Variants of a minibinder against 2-C-methyl-D-erythritol 2,4-cyclodiphosphate synthase

The target is bacterial 2-C-methyl-D-erythritol 2,4-cyclodiphosphate synthase.

Target sequence: MKYKIGSGFDVHAFKEGDFLILCGVKIPFNKSFLAHSDGDVAIHALIDALLGSLCLGDIGELFPDTDPAFKNIDSRILLKKVYAQILEKGWNIGNIDLTIMAQAPALSPYKLEMRKNIAQDLNIELDQINIKATTTESLGFVGRKEGIAATATVLISQMALL

Starting binder sequence: DYSGLTEKAKALLATAPGPGSEKGRIINNVVARLLRVHKKVDSPEQKELIREALRKYVKKHGLDQEILEEIINE

Computed backbone of the complex, before any changes:
Amino acid sequence: MKYKIGSGFDVHAFKEGDFLILCGVKIPFNKSFLAHSDGDVAIHALIDALLGSLCLGDIGELFPDTDPAFKNIDSRILLKKVYAQILEKGWNIGNIDLTIMAQAPALSPYKLEMRKNIAQDLNIELDQINIKATTTESLGFVGRKEGIAATATVLISQMALL
Amino acid sequence: DYSGLTEKAKALLATAPGPGSEKGRIINNVVARLLRVHKKVDSPEQKELIREALRKYVKKHGLDQEILEEIINE
């Protein structure tokens, strides 16, 4: 099979704090993520999508919350580790579509930097990584500002044989 | 296409078992891609992750590990 897909989904609740990390971008806010790592829910969803594409399990299996090596870790490091595994298995990143579901803060000003960070980490072009931000119309845990959810879809391609 | 690879990198690819066979071409395409990614990524940490991927793949598929080390360690 020359192509495979993966999907990921993640949620982090808020705690008291003064910034968020999303796709490696530090964003001023009146809350922070409650998480073992930096709480980058968008990168975590992307990692799960990549792992799923090759049936490698999920982020919790590879980077358990019980392992102190991953406490406060920059999620971009975890992303780069998974990328190296994708390459080792003979696959390239095709394209990525990320959705961040957040009632607040507004994310439009940060989307370009987010795409640049992901493109750098995965050694891909900007036109291979899209980021969408949406509210949930004040509905549900996202709309009540209890946390942020993210989904990711990835296409990977087998390294060229032709 | 291996045209962007150094002469030492091409020498590494020549050590694949059956390098002209379909299986040998698959192996060499993966190795060539990993070498290009190693050259392109900037961070020392990410370079090391790619080096480890190269070491595992080259060892698994029987290419010359000593030539690989010369390439990735300058």

All structures and outcomes here are computed predictions, untested by experiment.

Trial 1 changes the starting binder's lysine 40 to threonine. Lys40, in the second helix, rests against target Asn123. After this edit, predicted affinity is about level with the start. Thr40 only grazes Asn123, so close packing here seems to matter little. The start remains the working design.

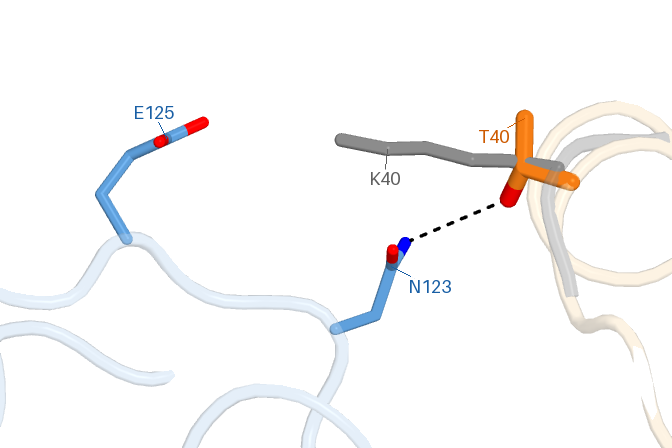
Lysine 40 to threonine, with the old side chain in gray, the new one in orange, and target Asn123 and Glu125 in blue. These views use one predicted model apiece and draw its polar contacts as dashes; the description keeps to bonds found in a majority of the models.

Trial 2 changes lysine 56 to threonine in the binder's third helix, where Lys56 lies against target Glu88. This edit tends to worsen predicted binding and is dropped. No reliable pose emerges, but a short, neutral side chain plausibly suits the acidic Glu88 less than a long, positive one.

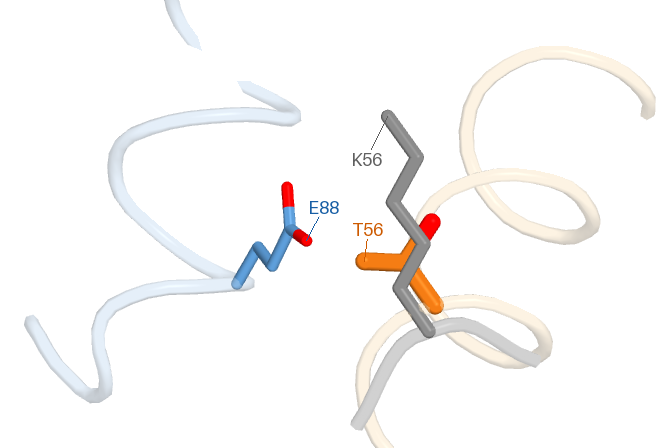
Lysine 56 to threonine, beside target Glu88.

Trial 3 combines asparagine 29 to isoleucine with alanine 53 to arginine. Binder Asn29 hydrogen bonds to the backbone of target Ala160, and Ala53 just brushes target Ala84 and Glu88. Carrying both edits, the binder forms a far weaker predicted interaction than the working design, and neither is kept. Its placement is uncertain. The cause could be the removal of a hydrogen-bonding group, crowding by arginine, or both.

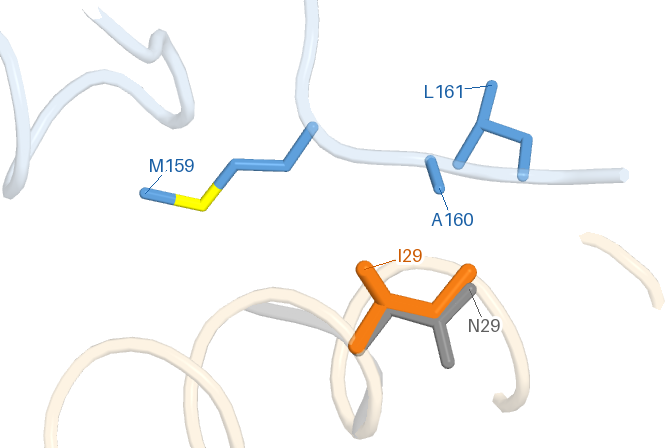
Asparagine 29 to isoleucine, overlaid on the earlier design's pose, with target Met159, Ala160 and Leu161.

Trial 4 changes arginine 33 to tyrosine. From the binder's second helix, Arg33 hydrogen bonds to target Asn92 and leans on Met159. With tyrosine included, the binder is expected to fall far short of the working design, which stays. The complex has no dependable pose. A rigid ring may fit poorly where a flexible chain reached Asn92.

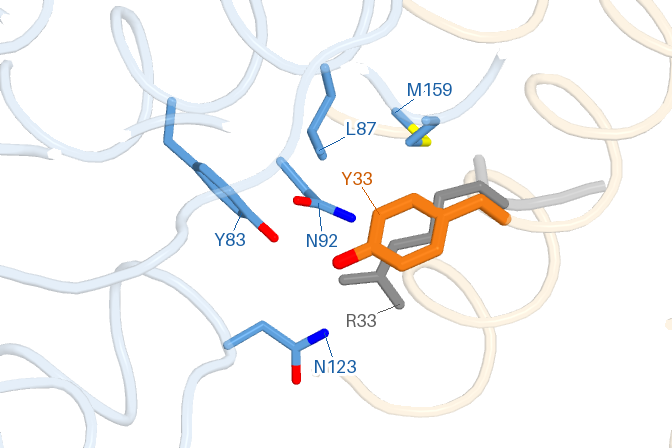
Arginine 33 to tyrosine, with target Leu87, Asn92 and Met159.

Trial 5 changes tyrosine 2 to leucine, at a binder loop position with no consistent target contact. The variant is predicted to associate about as readily as the working design. Leu2 meets target Leu162, and binder Val30 picks up target Glu88, but these contacts apparently add little. The edit is not kept.

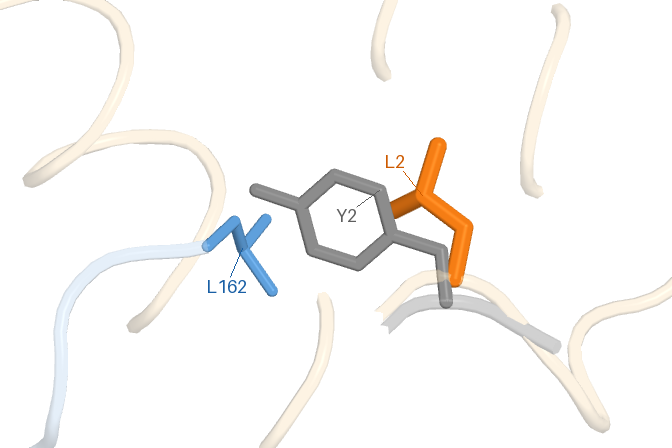
Tyrosine 2 to leucine, near target Leu162.

Trial 6 pairs valine 30 to leucine with leucine 34 to tyrosine in the binder's second helix. Val30 sits against target Gly90 and Met159, and Leu34 against target Leu87. The variant is predicted to bind far worse and is set aside. It cannot be placed reliably. Both side chains grow, so either might overfill a close fit.

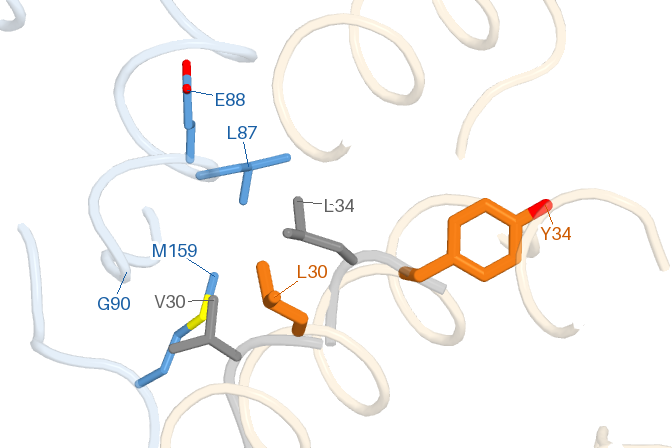
Valine 30 to leucine and leucine 34 to tyrosine, overlaid on the earlier design's pose, with target Leu87, Gly90 and Met159.

Trial 7 changes valine 37 to methionine and lysine 40 to asparagine. These binder residues touch target Leu87 and Asn123, respectively. After the edits, the binder shows a large loss in predicted affinity, and the working design stands. There is no trustworthy pose. Since position 40 tolerated threonine, the longer methionine is the likelier cause, though it is not tested alone.

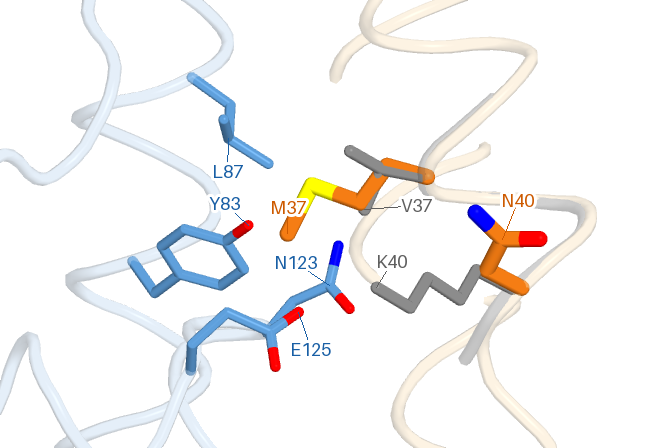
Valine 37 to methionine and lysine 40 to asparagine, overlaid on the earlier design's pose, with target Leu87 and Asn123.

Trial 8 changes alanine 53 to tyrosine, where the binder's third helix lightly touches target Ala84 and Glu88. This edit greatly worsens predicted binding and is dropped. The pose is unresolved, but this result and the arginine in trial 3 both suggest little room here. A light contact need not mean an empty pocket.

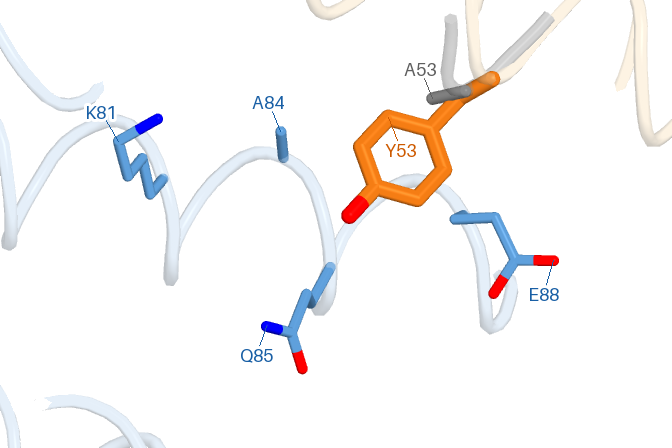
Alanine 53 to tyrosine, with target Ala84, Gln85 and Glu88.

Trial 9 combines glutamine 46 to arginine with lysine 56 to asparagine. Binder Gln46 lies along target Lys80 and hydrogen bonds to the backbone of target Asp121, while Lys56 meets target Glu88. Carrying both, the binder forms a much weaker modelled interaction, with no settled pose, and neither edit stays. Arginine may repel Lys80, and shortening position 56 was already unfavorable, so both could contribute.

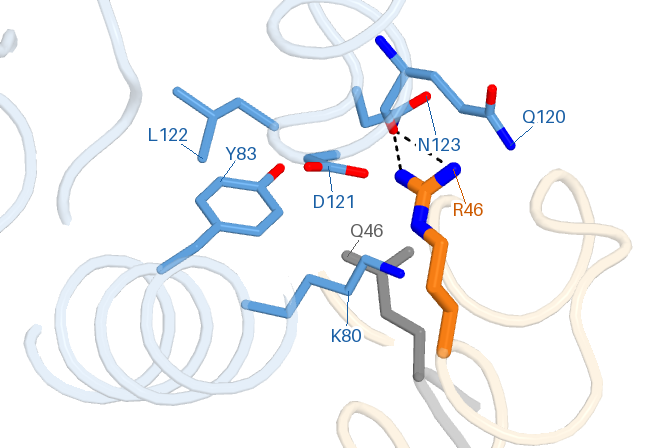
Glutamine 46 to arginine, with target Lys80, Tyr83 and Asp121.

Trial 10 changes arginine 33 to lysine, at the binder's contact with target Asn92 and Met159. With lysine included, the binder is expected to outbind the working design, and the edit is carried forward. Lys33 retains both contacts and adds target Leu87, although binder Lys56 stops packing against target Glu88. Unlike tyrosine, a slim, flexible chain can probably lie between the hydrophobic residues while delivering its amine to Asn92.

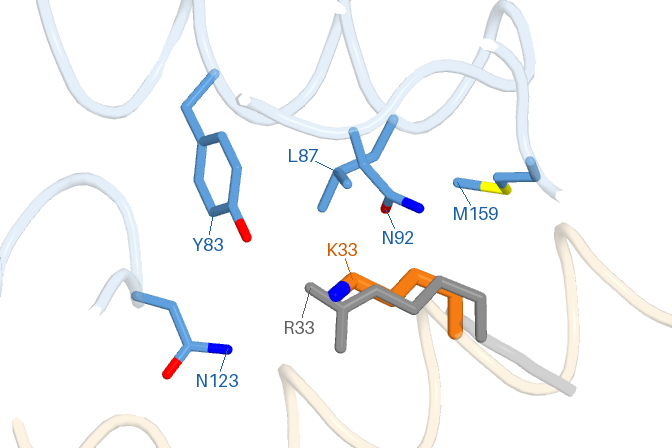
Arginine 33 to lysine, with target Leu87, Asn92 and Met159.

Trial 11 pairs valine 30 to aspartate with glutamine 46 to lysine. Binder Val30 now touches target Glu88 and Met159, and Gln46 still spans target Lys80 and Asp121. The variant is predicted to associate far less readily than the working design and is discarded. No firm pose is available, but each edit could bring like charges together: aspartate near Glu88, lysine near Lys80.

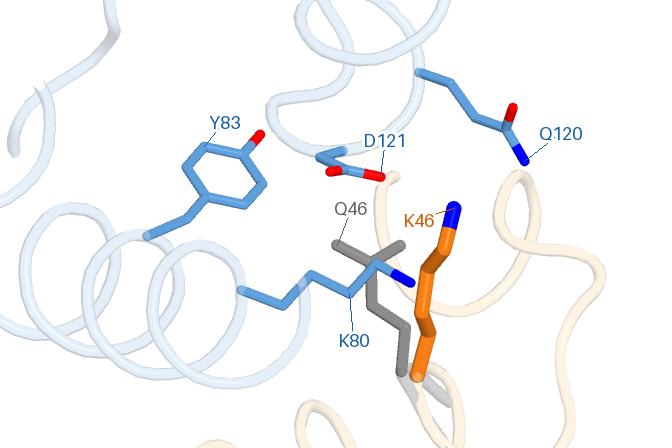
Glutamine 46 to lysine, overlaid on the earlier design's pose, with target Lys80 and Asp121.

Trial 12 changes leucine 49 to phenylalanine. Leu49, in the binder's third helix, rests on target Lys80 and Lys81. The variant is predicted to bind better and becomes the working design. Phe49 keeps both lysines and reaches target Ile77, while binder Ile50 and Lys56 regain contact with target Ala84 and Glu88, respectively. The broader ring probably covers more of the nonpolar surface formed by Ile77 and the lysine stems.

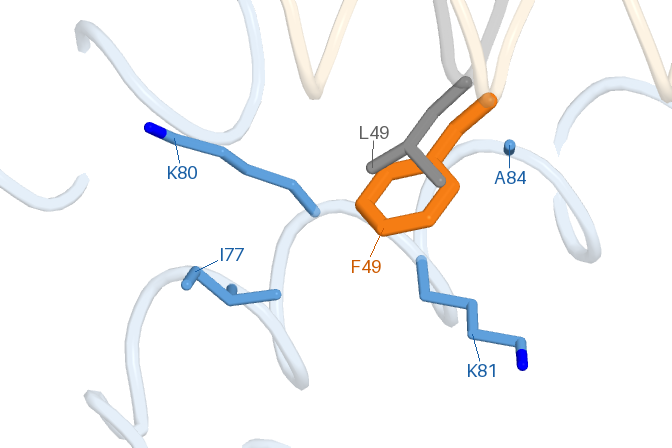
Leucine 49 to phenylalanine, with target Ile77, Lys80 and Lys81.

Trial 13 changes glutamine 46 to glutamate, where the binder touches target Lys80 and bonds to the Asp121 backbone. After this edit, predicted affinity falls relative to the working design, so glutamine stays. Glu46 forms a salt bridge with Lys80 but gives up the backbone hydrogen bond. Salt bridges from binder Glu45 to target Lys80 and from binder Lys56 to target Glu88 also disappear. Glutamine's amide can donate a hydrogen bond where a carboxylate cannot, and the new charge pair apparently does not repay the losses.

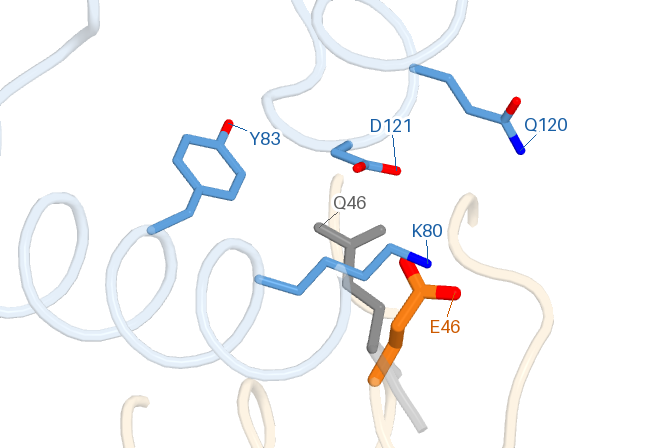
Glutamine 46 to glutamate, with target Lys80, Gln120 and Asp121.

Trial 14 combines asparagine 29 to alanine with serine 43 to aspartate. Binder Asn29 bonds to the backbone of target Ala160, and Ser43, in a binder loop, skims target Lys80. Carrying both, the binder forms a stronger predicted interaction, and both join the working design. Asp43 takes over the salt bridge to Lys80 from binder Glu45, while Ala29 loses the hydrogen bond and only grazes target Met159. A better-placed charge or a smaller residue 29 could explain the gain, and the trial does not separate them.

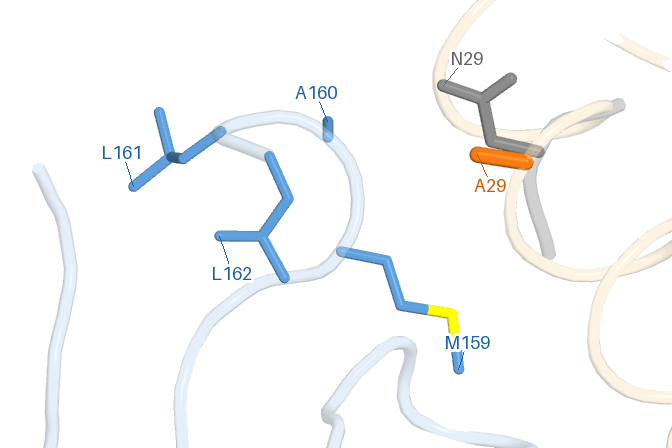
Asparagine 29 to alanine, with target Met159, Ala160 and Leu161.

Trial 15 changes isoleucine 26 to arginine in the binder's second helix, where Ile26 now touches target Ala160. With arginine included, the binder is expected to outbind the working design, and the edit is kept. Arg26 lies against target Leu161. Neighboring binder Arg25 also meets Leu161 and hydrogen bonds to the backbone of target Leu162, while binder Ala53 leaves target Glu88. The benefit may be partly indirect, through a better hold on the end of the target chain.

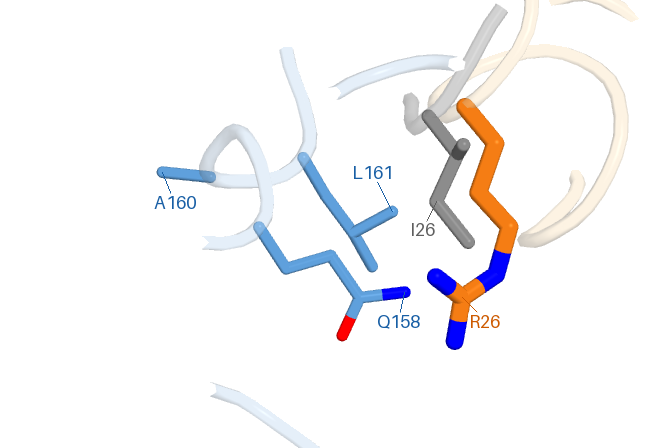
Isoleucine 26 to arginine, with target Gln158, Ala160 and Leu161.

Trial 16 pairs valine 30 to asparagine with phenylalanine 49 to tyrosine. Binder Val30 touches target Glu88, and Phe49 covers target Ile77, Lys80 and Lys81. The variant is predicted to bind far worse and is dropped. Asn30 meets target Gly90 and Met159 instead, Tyr49 loses Ile77, and binder Arg25 loses much of its hold on target Leu161 and Leu162. Both edits put polar groups against largely nonpolar surfaces, and either may be responsible.

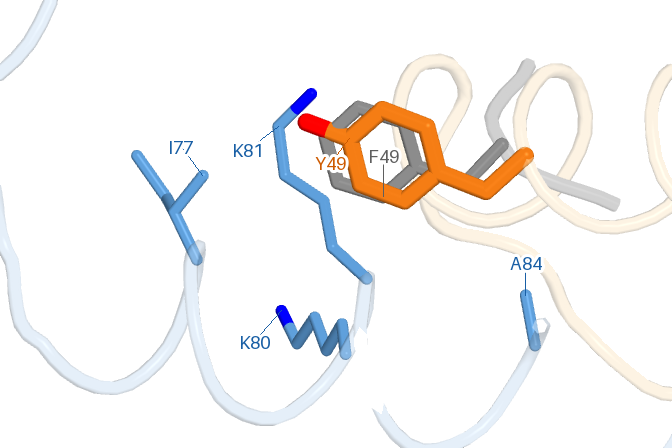
Phenylalanine 49 to tyrosine, with target Ile77, Lys80 and Lys81.

Trial 17 changes lysine 56 to glutamate. Binder Lys56 lies against target Glu88 and forms a salt bridge with it. The variant is predicted to associate less readily than the working design, so lysine stays. Glu56 sits close to Glu88, probably replacing attraction with repulsion.

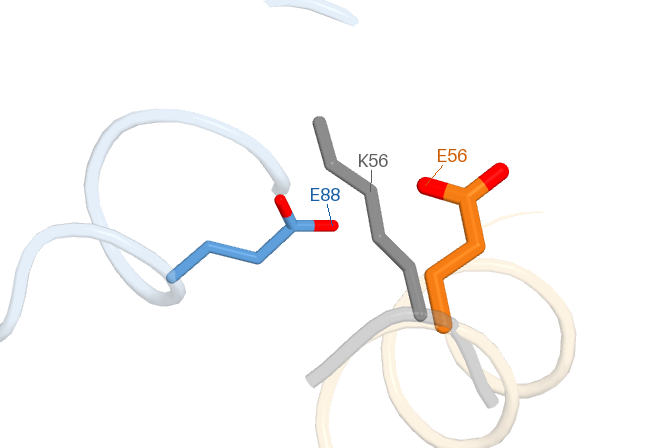
Lysine 56 to glutamate, beside target Glu88.

Trial 18 changes lysine 33 to methionine and glutamine 46 to tyrosine. Binder Lys33 touches target Leu87 and Met159 and bonds to Asn92, while Gln46 engages target Lys80 and Asp121. The variant is predicted to bind worse, and neither edit is kept. Met33 preserves the packing but lacks the hydrogen bond, whereas Tyr46 retains glutamine's contacts. Binder Val37 and Lys40 lose target Leu87 and Asn123, respectively. The missing amine or a shift caused by the bulky ring could account for the decline.

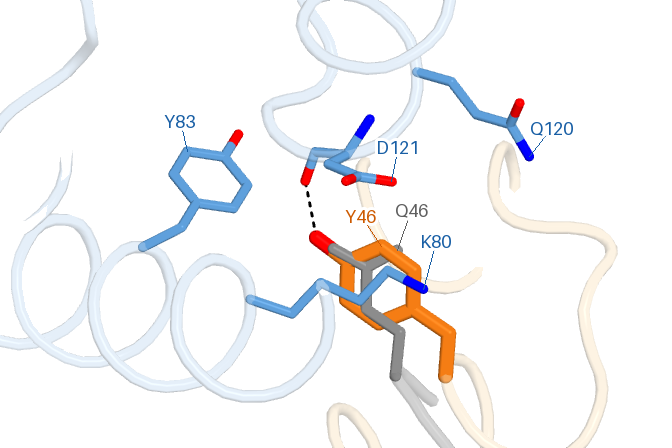
Glutamine 46 to tyrosine, with target Lys80, Tyr83 and Asp121.

Trial 19 combines glutamate 45 to isoleucine with tyrosine 57 to histidine in the binder's third helix. Glu45 rests on target Ile77, and Tyr57 on target Glu88. After these edits, the binder shows a gain in predicted affinity, and both are kept. Ile45 stays on Ile77, and His57 hydrogen bonds to both the backbone and side chain of Glu88. Binder Ala32 gains target Leu162 and binder Ala53 settles against target Ala84 and Glu88, although binder Lys56 loses its salt bridge. The hydrophobic match, the new hydrogen bonds, or both may explain the gain.

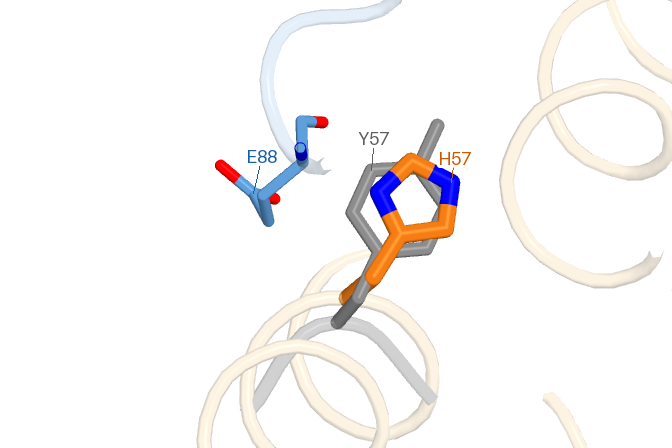
Tyrosine 57 to histidine, beside target Glu88.

This working design is the best overall and is predicted to bind far better than the start. It carries isoleucine 26 to arginine, asparagine 29 to alanine, arginine 33 to lysine, serine 43 to aspartate, glutamate 45 to isoleucine, leucine 49 to phenylalanine and tyrosine 57 to histidine.

Final binder sequence: DYSGLTEKAKALLATAPGPGSEKGRRINAVVAKLLRVHKKVDDPIQKEFIREALRKHVKKHGLDQEILEEIINE

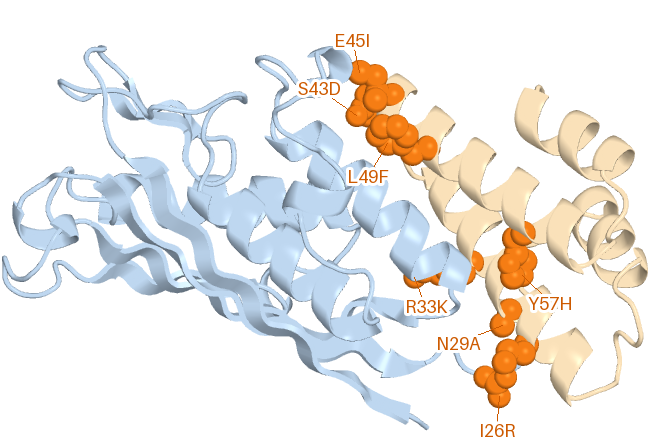
The final complex, with the target in pale blue, the binder in pale orange, and side chains that differ from the start as orange spheres.

Along the binder's second helix, the predictions favor lysine at 33, lying against target Leu87 and Met159 while bonding to Asn92. They favor retaining the aliphatic Val30, Leu34 and Val37 around it, though these were changed only in paired edits. Arginine at 26, alongside binder Arg25 and a small Ala29, suits the target's chain end at Leu161 and Leu162.

Along the third helix, they favor phenylalanine at 49 over target Ile77 and the lysine stems, glutamine at 46 for the target's Asp121 backbone, alanine at 53, and lysine at 56 near target Glu88. An acidic loop residue at 43 for target Lys80, a hydrophobic residue at 45 for target Ile77, and a hydrogen-bonding histidine at 57 for target Glu88 are also favored, each on the evidence of a paired edit.

The predictions argue against tyrosine at binder position 33, bulk at 53, negative charge at 46 or 56, and a short side chain at 56. Less directly, they discourage positive charge at 46, polar groups at 30 or 49, and larger side chains at 30, 34 or 37.